The target was an antibiotic biosynthesis monooxygenase from Leptospira, or possibly one domain of it. Its site combined a helical surface bearing several charges, a neighbouring loop and a short strand.

Target sequence: MFQNENENKDVPSELIVEWAPFTLSEGKDENLLLNASTVLQSDFLSKQEGFIRRELLKGPDNRWVDLVYWKNKEAAEKAMENASVSSACSQYFNLMTEADHNNPGEGVSLFTAKRIYN

Starting nanobody: QVQLVESGGGLVQAGGSLRLSCAASGSTFRIFSMGWYRQAPGKQRELVAAINSDGKTGYADSVKGRFTISRGNAKNTVYLQMNSLSVEDTAVYYCAALAQTYSEVIGGYIIGMYWGQGTQVTVSS

Here is the predicted structure of the unmutated complex.
């Protein structure tokens, strides 16, 4: 296992915002998604180390965004590794159309939060 | 762009075994996991088995104890050993990878699921 981050240990850990856009597949109703989202929250996300907050956002044309707040980058990345072996996550993802990774606004991005205003 | 190539499917008698393999190629920054999903006619695609970069595994309840996912010597290769097969295991099996890749369109890294074309497994009674 390689450890390359030691040169940058004086940089403080920063809040990470996961931006996960998706389209709900044709023929799947919104209530099916909302129910699967609740199961995902209770069975997976709430148990992940470093999970802070999640918002499921509905946009136009059956487009949605999961917005997930993580304590730091390591927590977000570990959760992605854990999600990849989770049945609850798989069942949730099966409601979505496949992403086209060459299309803007598809795929998951991680952002560092620099300012939060309340 | 990540490309996944599966092999090892085919026709097998109930009680028999098959071994699927999958290799990922193309430009990636990081692979978080690789695994197998399956889809039988008229059913939703379901996770069968996955292995992440720490070597942790996950299995569908219907295959636990019968199927084993493992990594090959190369990091980008996975195998699915399928034992004690039954007709309910008949499906198209898809290799999948969760990977971080660079997007020229976005000008940054994105994380997404990449899929193979699938390989048919048919279990005869």
């Amino acid at each position: 296992m390689f450890q390359n981050e030691n040169e940058n240990k004086d940089v403080p850990s920063e809040l990470i915002v996961e931006w996960a856009p998706f389209t709900l597949s044709e023929g799947k109703d919104e209530n099916l998604l909302l129910n699967a989202s609740t199961v995902l929250q209770s069975d997976f996300l709430s148990k992940q180390e470093g999970f802070i907050r999640r918002e499921l956002l509905k946009g136009p044309d059956n487009r949605w965004v999961d917005l997930v707040y993580w304590k730091n980058k390591e927590a977000a990345e570990k959760a992605m590794e854990n999600a990849s072996v989770s049945s609850a996550c798989s069942q949730y993802f099966n409601l979505m159309t496949e992403a086209d990774h060459n299309n803007p606004g598809e795929g998951v991005s991680l952002f560092t939060a620099k300012r939060i205003y309340n | 762009q990540v490309q996944l190539v599966e092999s090892g499917g085919g026709l097998v008698q109930a009680g028999g075994s098959l071994r699927l393999s999958c290799a990922a190629s193309g430009s990636t920054f990081r692979i978080f996991s690789m695994g197998w999903y399956r889809q039988a006619p008229g059913k939703q695609r379901e996770l069968v088995a996955a292995i992440n970069s720490d070597g942790k595994t996950g299995y569908a309840d219907s295959v636990k104890g019968r199927f084993t996912i493992s990594r090959g010597n190369a990091k980008n290769t996975v195998y699915l050993q399928m034992n004690s097969l039954s007709v309910e295991d008949t499906a198209v099996y898809y290799c999948a990878a969760l990977a971080q890749t660079y997007s020229e369109v976005i000008g940054g890294y994105i994380i997404g699921m990449y899929w193979g074309q699938g390989t048919q497994v048919t279990v005869s009674s």

Numbering runs sequentially along each chain. At the start, the binder's CDR1 and CDR2 loops faced the target's helical stretch from Glu77 to Val85, while CDR3 reached target Met80, the His101 loop and the strand at Val108. Every structure and every effect on binding described here came from computation rather than experiment. Each trial modified the best design so far, which we'll call the working design.

## Trial 1: Ser33 and Ser53

The binder was altered by asparagine in place of Ser33 and histidine in place of Ser53, and its predicted grip loosened sharply. Asn33 kept the hydrogen bond to target Ser84 and added packing, but His53 lost the bond to target Glu81. Larger side chains may have fitted poorly against this helix, though we can't apportion the blame. Both were dropped.

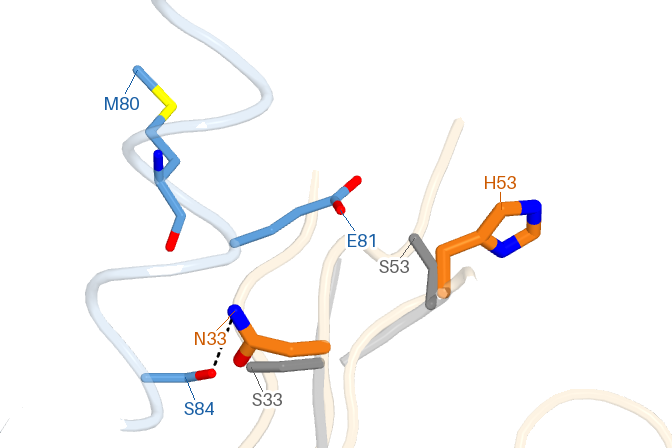
Asparagine and histidine in place of Ser33 and Ser53 near target Glu81 and Ser84, with old side chains gray, new ones orange and target residues blue. Throughout, dashed lines are the polar contacts of just the one model drawn; the text follows the consensus of the predictions, so the two can differ.

## Trial 2: Ala50

With serine in place of Ala50, the modelled complex held less tightly than the working design's. This CDR2 residue traded packing against target Val85 for a hydrogen bond to the backbone of target Ser84. Burying a hydroxyl beside valine probably cost more than the bond repaid, and alanine stayed.

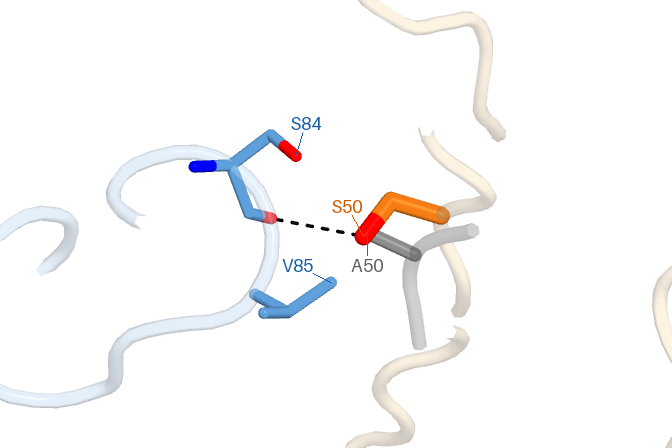
Serine in place of Ala50, beside target Ser84 and Val85.

## Trial 3: Phe32 and Thr57

Under tyrosine in place of Phe32 and proline in place of Thr57, the predicted interface became neither stronger nor weaker. In CDR1, Tyr32 gained a hydrogen bond to target Glu77 but lost packing with target Met80, perhaps an even exchange. Pro57 gave up only a faint contact with target Val85. Neither was kept.

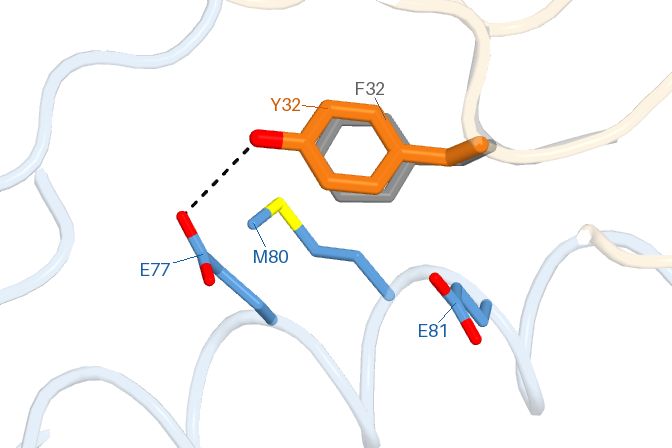
Tyrosine in place of Phe32, with target Glu77, Met80 and Glu81.

## Trial 4: Gly112

For tyrosine in place of Gly112, the computed verdict was an interface likely better than the working design's. The CDR3 glycine had only grazed target His101. Tyrosine lay against target Ala99, His101 and Gly107 and hydrogen-bonded to the Asn103 backbone, apparently covering loop surface that glycine had left bare. This mutation was carried forward.

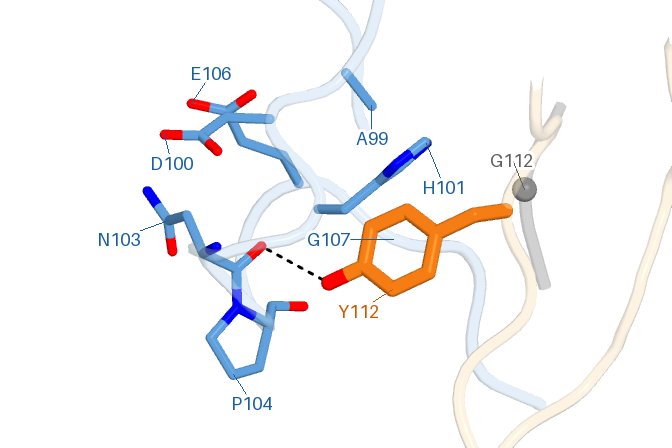
Tyrosine in place of Gly112, among target Ala99, His101, Asn103 and Gly107.

## Trial 5: Ile111

The variant with proline in place of Ile111 was predicted to bind far worse. The isoleucine had packed against target Met80 and Val108 and made a backbone-to-backbone hydrogen bond with the latter. Proline kept only the Met80 contact, and the whole binder shifted. With no amide hydrogen and a constrained backbone, proline probably couldn't pair with the target strand. Isoleucine stayed.

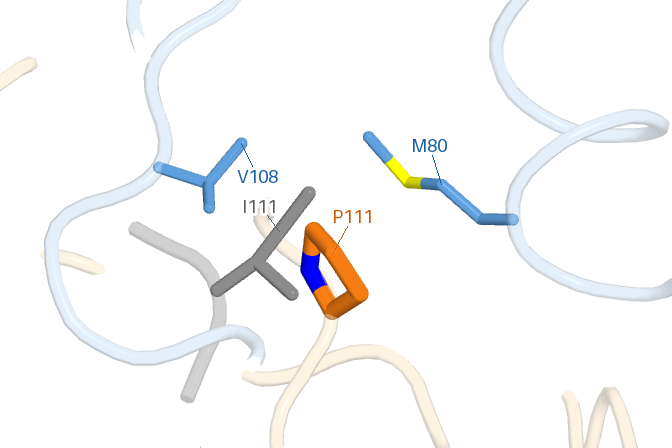
Proline in place of Ile111, with target Met80 and Val108.

## Trial 6: Asp54, Gly58 and Ile111

So here was the deal with serine in place of Asp54, alanine in place of Gly58 and threonine in place of Ile111: predicted binding was about the same. Ser54 surrendered a salt bridge to target Lys78 but replaced a like-charge encounter with target Glu81 by a hydrogen bond. Ala58 met target Val85. Thr111 lost isoleucine's packing yet, unlike proline, kept the backbone bond to target Val108, suggesting that this pairing mattered most. None was adopted.

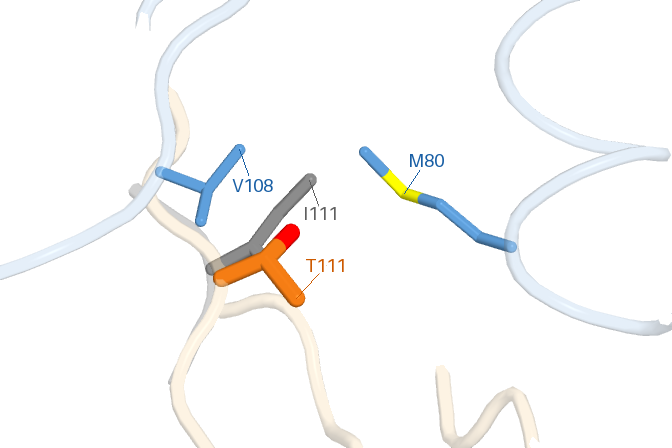
Threonine in place of Ile111, near target Met80 and Val108.

## Trial 7: Asn52 and Gly58

The binder took threonine in place of Asn52 and alanine in place of Gly58, and its modelled grip stayed much as it was. Both CDR2 residues now packed against target Val85, and binder Lys56 bonded to target Asn82. Losing asparagine's hydrogen bond to the backbone of target Glu81 may have offset those gains. The working design stood.

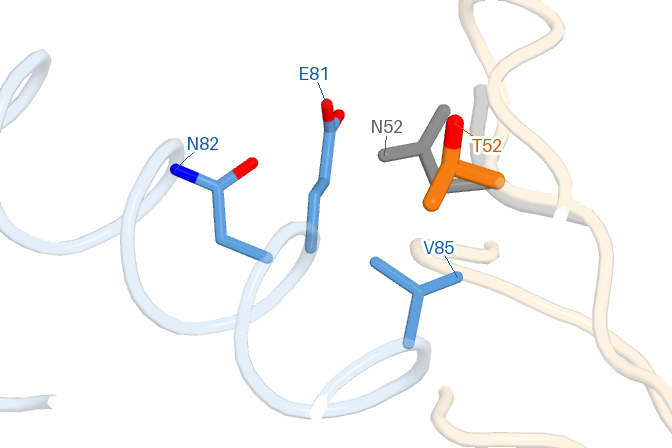
Threonine in place of Asn52, with target Glu81, Asn82 and Val85.

## Trial 8: Phe32, Asn52 and Tyr112

With tyrosine in place of Phe32, threonine in place of Asn52 and arginine in place of Tyr112, the complex was expected to hold about as tightly as before. The first two repeated their earlier exchanges, while Arg112 merely skimmed the target loop that tyrosine had covered. The contacts don't readily explain why that loss cost so little. The variant was set aside.

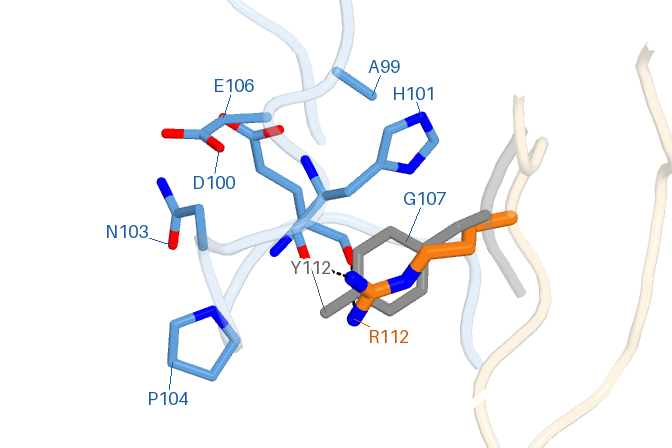
Arginine in place of Tyr112, along the target loop from Ala99 to Gly107.

## Trial 9: Phe32, Ser53 and Tyr114

Under lysine in place of Phe32, asparagine in place of Ser53 and histidine in place of Tyr114, the computed interface weakened. Lys32 formed a salt bridge with target Glu77 but lost the ring's broad packing. Target Glu81 lost its hydrogen bond from binder position 53 and its salt bridge with binder Arg30, while His114 still rested on target His101. The new charge pair apparently couldn't cover the losses, and all three were dropped.

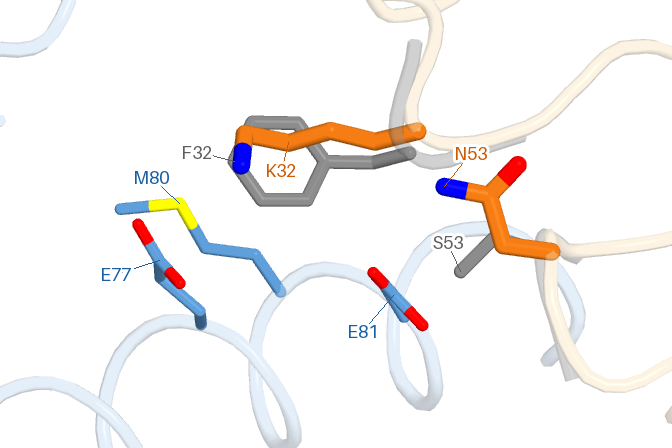
Lysine and asparagine in place of Phe32 and Ser53, with target Glu77, Met80 and Glu81.

## Trial 10: Ser33, Tyr109 and Tyr112

For histidine in place of Ser33 and valine in place of both Tyr109 and Tyr112, the predicted interface was likely far worse than the working design's. No reliable binding arrangement emerged, so we can't read the new contacts. Crowding at target Ser84 and lost ring packing at target His101 were plausible causes, whereas binder Tyr109 had only brushed the strand. Nothing was retained.

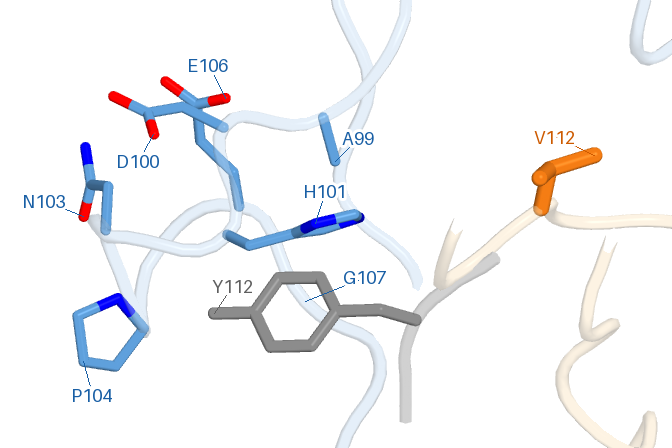
Valine in place of Tyr112, laid onto the earlier design's pose near target Ala99, His101 and Gly107.

## Trial 11: Phe32, Asn52 and Ile106

The variant with tyrosine in place of Phe32, glutamine in place of Asn52 and leucine in place of Ile106 was modelled to bind about as well. Tyr32 bonded to target Glu77, Gln52 moved its hydrogen bond to target Asn82, and Leu106 preserved packing with target Pro104. Binder Ser33 lost its bond to target Ser84, hinting that it was dispensable. The working design remained.

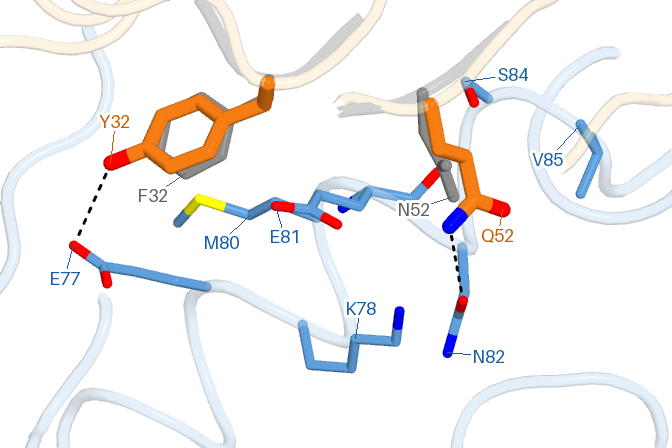
Tyrosine and glutamine in place of Phe32 and Asn52, near target Glu77, Glu81 and Asn82.

## Trial 12: Asn52, Leu98 and Ile106

So, serine in place of Asn52, tyrosine in place of Leu98 and phenylalanine in place of Ile106: computed binding hardly moved. Ser52 lost the bond to the backbone of target Glu81. The two CDR3 rings met the same target partners as their predecessors, Met80 and Pro104, so the extra bulk seemed to reach nothing new. None went forward.

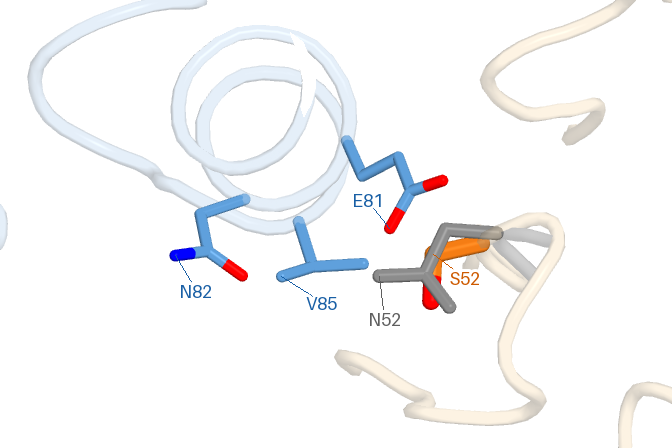
Serine in place of Asn52, beside target Glu81, Asn82 and Val85.

## Trial 13: Ile51 and Asn52

The binder was altered by arginine in place of Ile51 and threonine in place of Asn52, and its predicted grip tightened. Thr52 again packed against target Glu81 and Val85, with binder Lys56 bonding to target Asn82. Yet threonine had appeared in two neutral combinations, and Arg51, like isoleucine, scarcely reached target Val85. The contacts left the gain unexplained. Both joined the working design.

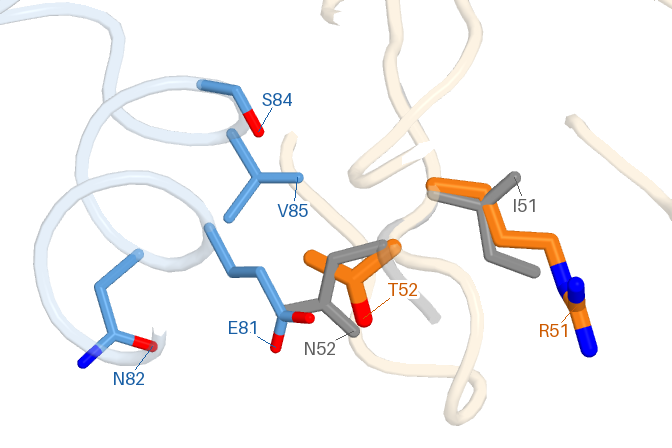
Arginine and threonine in place of Ile51 and Asn52, with target Glu81, Asn82 and Val85.

## Trial 14: Thr52, Gly58 and Met113

With lysine in place of Thr52, methionine in place of Gly58 and leucine in place of Met113, the modelled complex held less tightly. Lys52 bonded to target Asn82 while binder Lys56 let go of it, and Met58 packed against target Val85 while binder Ala50 lost that contact. Leu113 kept the backbone bond to target His101. The long CDR2 side chains may simply have displaced their neighbours. All were discarded.

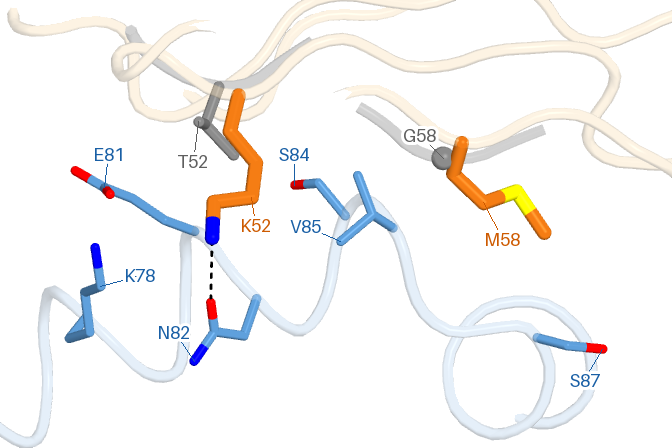
Lysine and methionine in place of Thr52 and Gly58, near target Glu81, Asn82 and Val85.

## Trial 15: Ala50

Under phenylalanine in place of Ala50, the expected strength of the interface stayed about level. The ring kept contact with target Val85 and added Ser84, though binder Arg30 lost its salt bridge to target Glu81. Recall the serine: this position seemed to tolerate nonpolar bulk more readily than a hydroxyl. Alanine was retained.

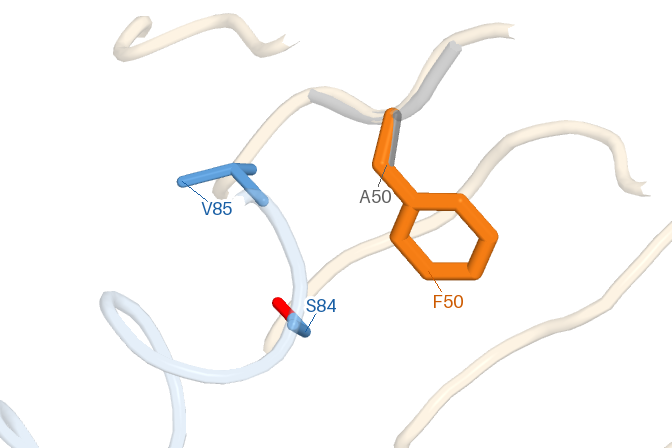
Phenylalanine in place of Ala50, beside target Ser84 and Val85.

## Trial 16: Asp54, Ile110 and Tyr112

For serine in place of Asp54, valine in place of Ile110 and glutamate in place of Tyr112, the computed interface was likely on a par with the working design's. Ser54 again bonded to target Glu81, and the shorter Val110 lost packing with target Pro104 and Gly107. Glu112 preserved tyrosine's packing partners and bonded to target His101, perhaps balancing repulsion from target Glu106. The working design was unchanged.

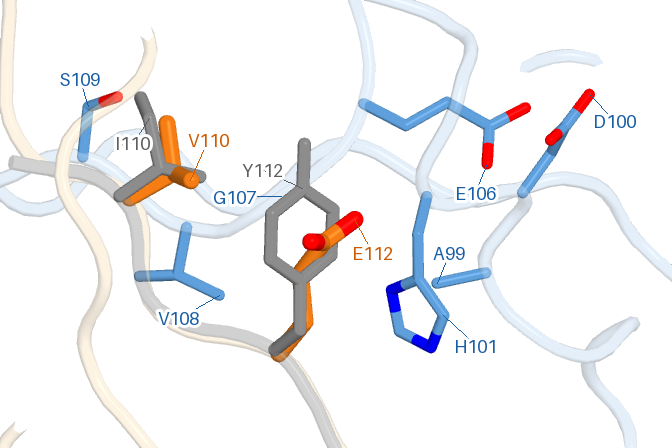
Valine and glutamate in place of Ile110 and Tyr112, with target His101, Glu106 and Gly107.

## Trial 17: Ser33, Lys56 and Tyr112

The variant with glycine in place of Ser33, arginine in place of Lys56 and phenylalanine in place of Tyr112 was predicted to bind better. Gly33 gave up the bond to target Ser84, against which binder Leu98 now packed. Arg56 kept the bond to target Asn82 and added a salt bridge with Glu81, despite nearing the target's positive Lys78. Phe112 lost the bond to target Asn103 but extended its packing to Glu106. A closer fit and the new charge pair may both have helped, but no mutation was isolated. All three were kept.

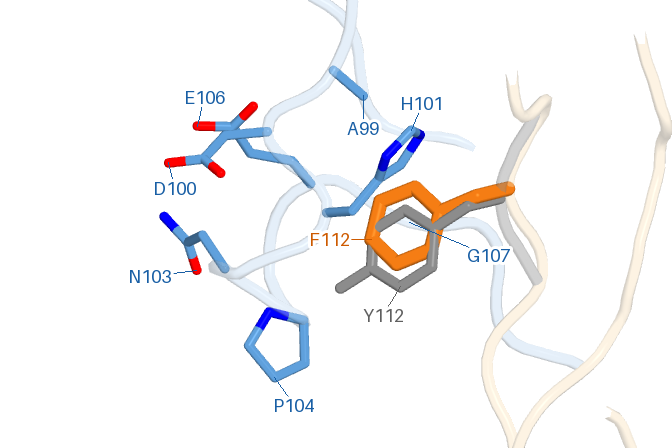
Phenylalanine in place of Tyr112, among target Ala99, His101, Glu106 and Gly107.

That variant was the best overall, with predicted binding far better than at the start. It differed from the original nanobody by Gly33, Arg51, Thr52, Arg56 and Phe112.

Final sequence: QVQLVESGGGLVQAGGSLRLSCAASGSTFRIFGMGWYRQAPGKQRELVAARTSDGRTGYADSVKGRFTISRGNAKNTVYLQMNSLSVEDTAVYYCAALAQTYSEVIGGYIIFMYWGQGTQVTVSS

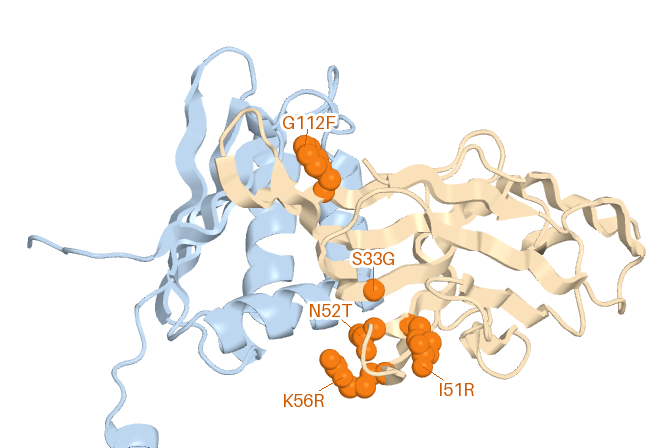
The final complex, with the target pale blue, the binder pale orange and side chains that differ from the start as orange spheres.

So what did this target want? In CDR3, the predictions favored a side chain at 112 that could cover target Ala99, His101 and Gly107. Aromatic rings featured in both gains involving that position, although glutamate and arginine were tolerated in combinations. They also favored a backbone at 111 able to pair with target Val108, with hydrophobic neighbours resting on target Met80 and Pro104.

Along the helix, the favored binder had a ring at 32, small residues at 33 and 53, a nonpolar residue at 50, threonine at 52 together with Arg51, and arginines at 30 and 56 facing the target's glutamates. The predictions argued against proline at 111 and serine at 50. Less certainly, because these came in groups, they argued against larger residues at 33 and 53, lysine at 32, valine at 112, and long side chains at 52 and 58 together.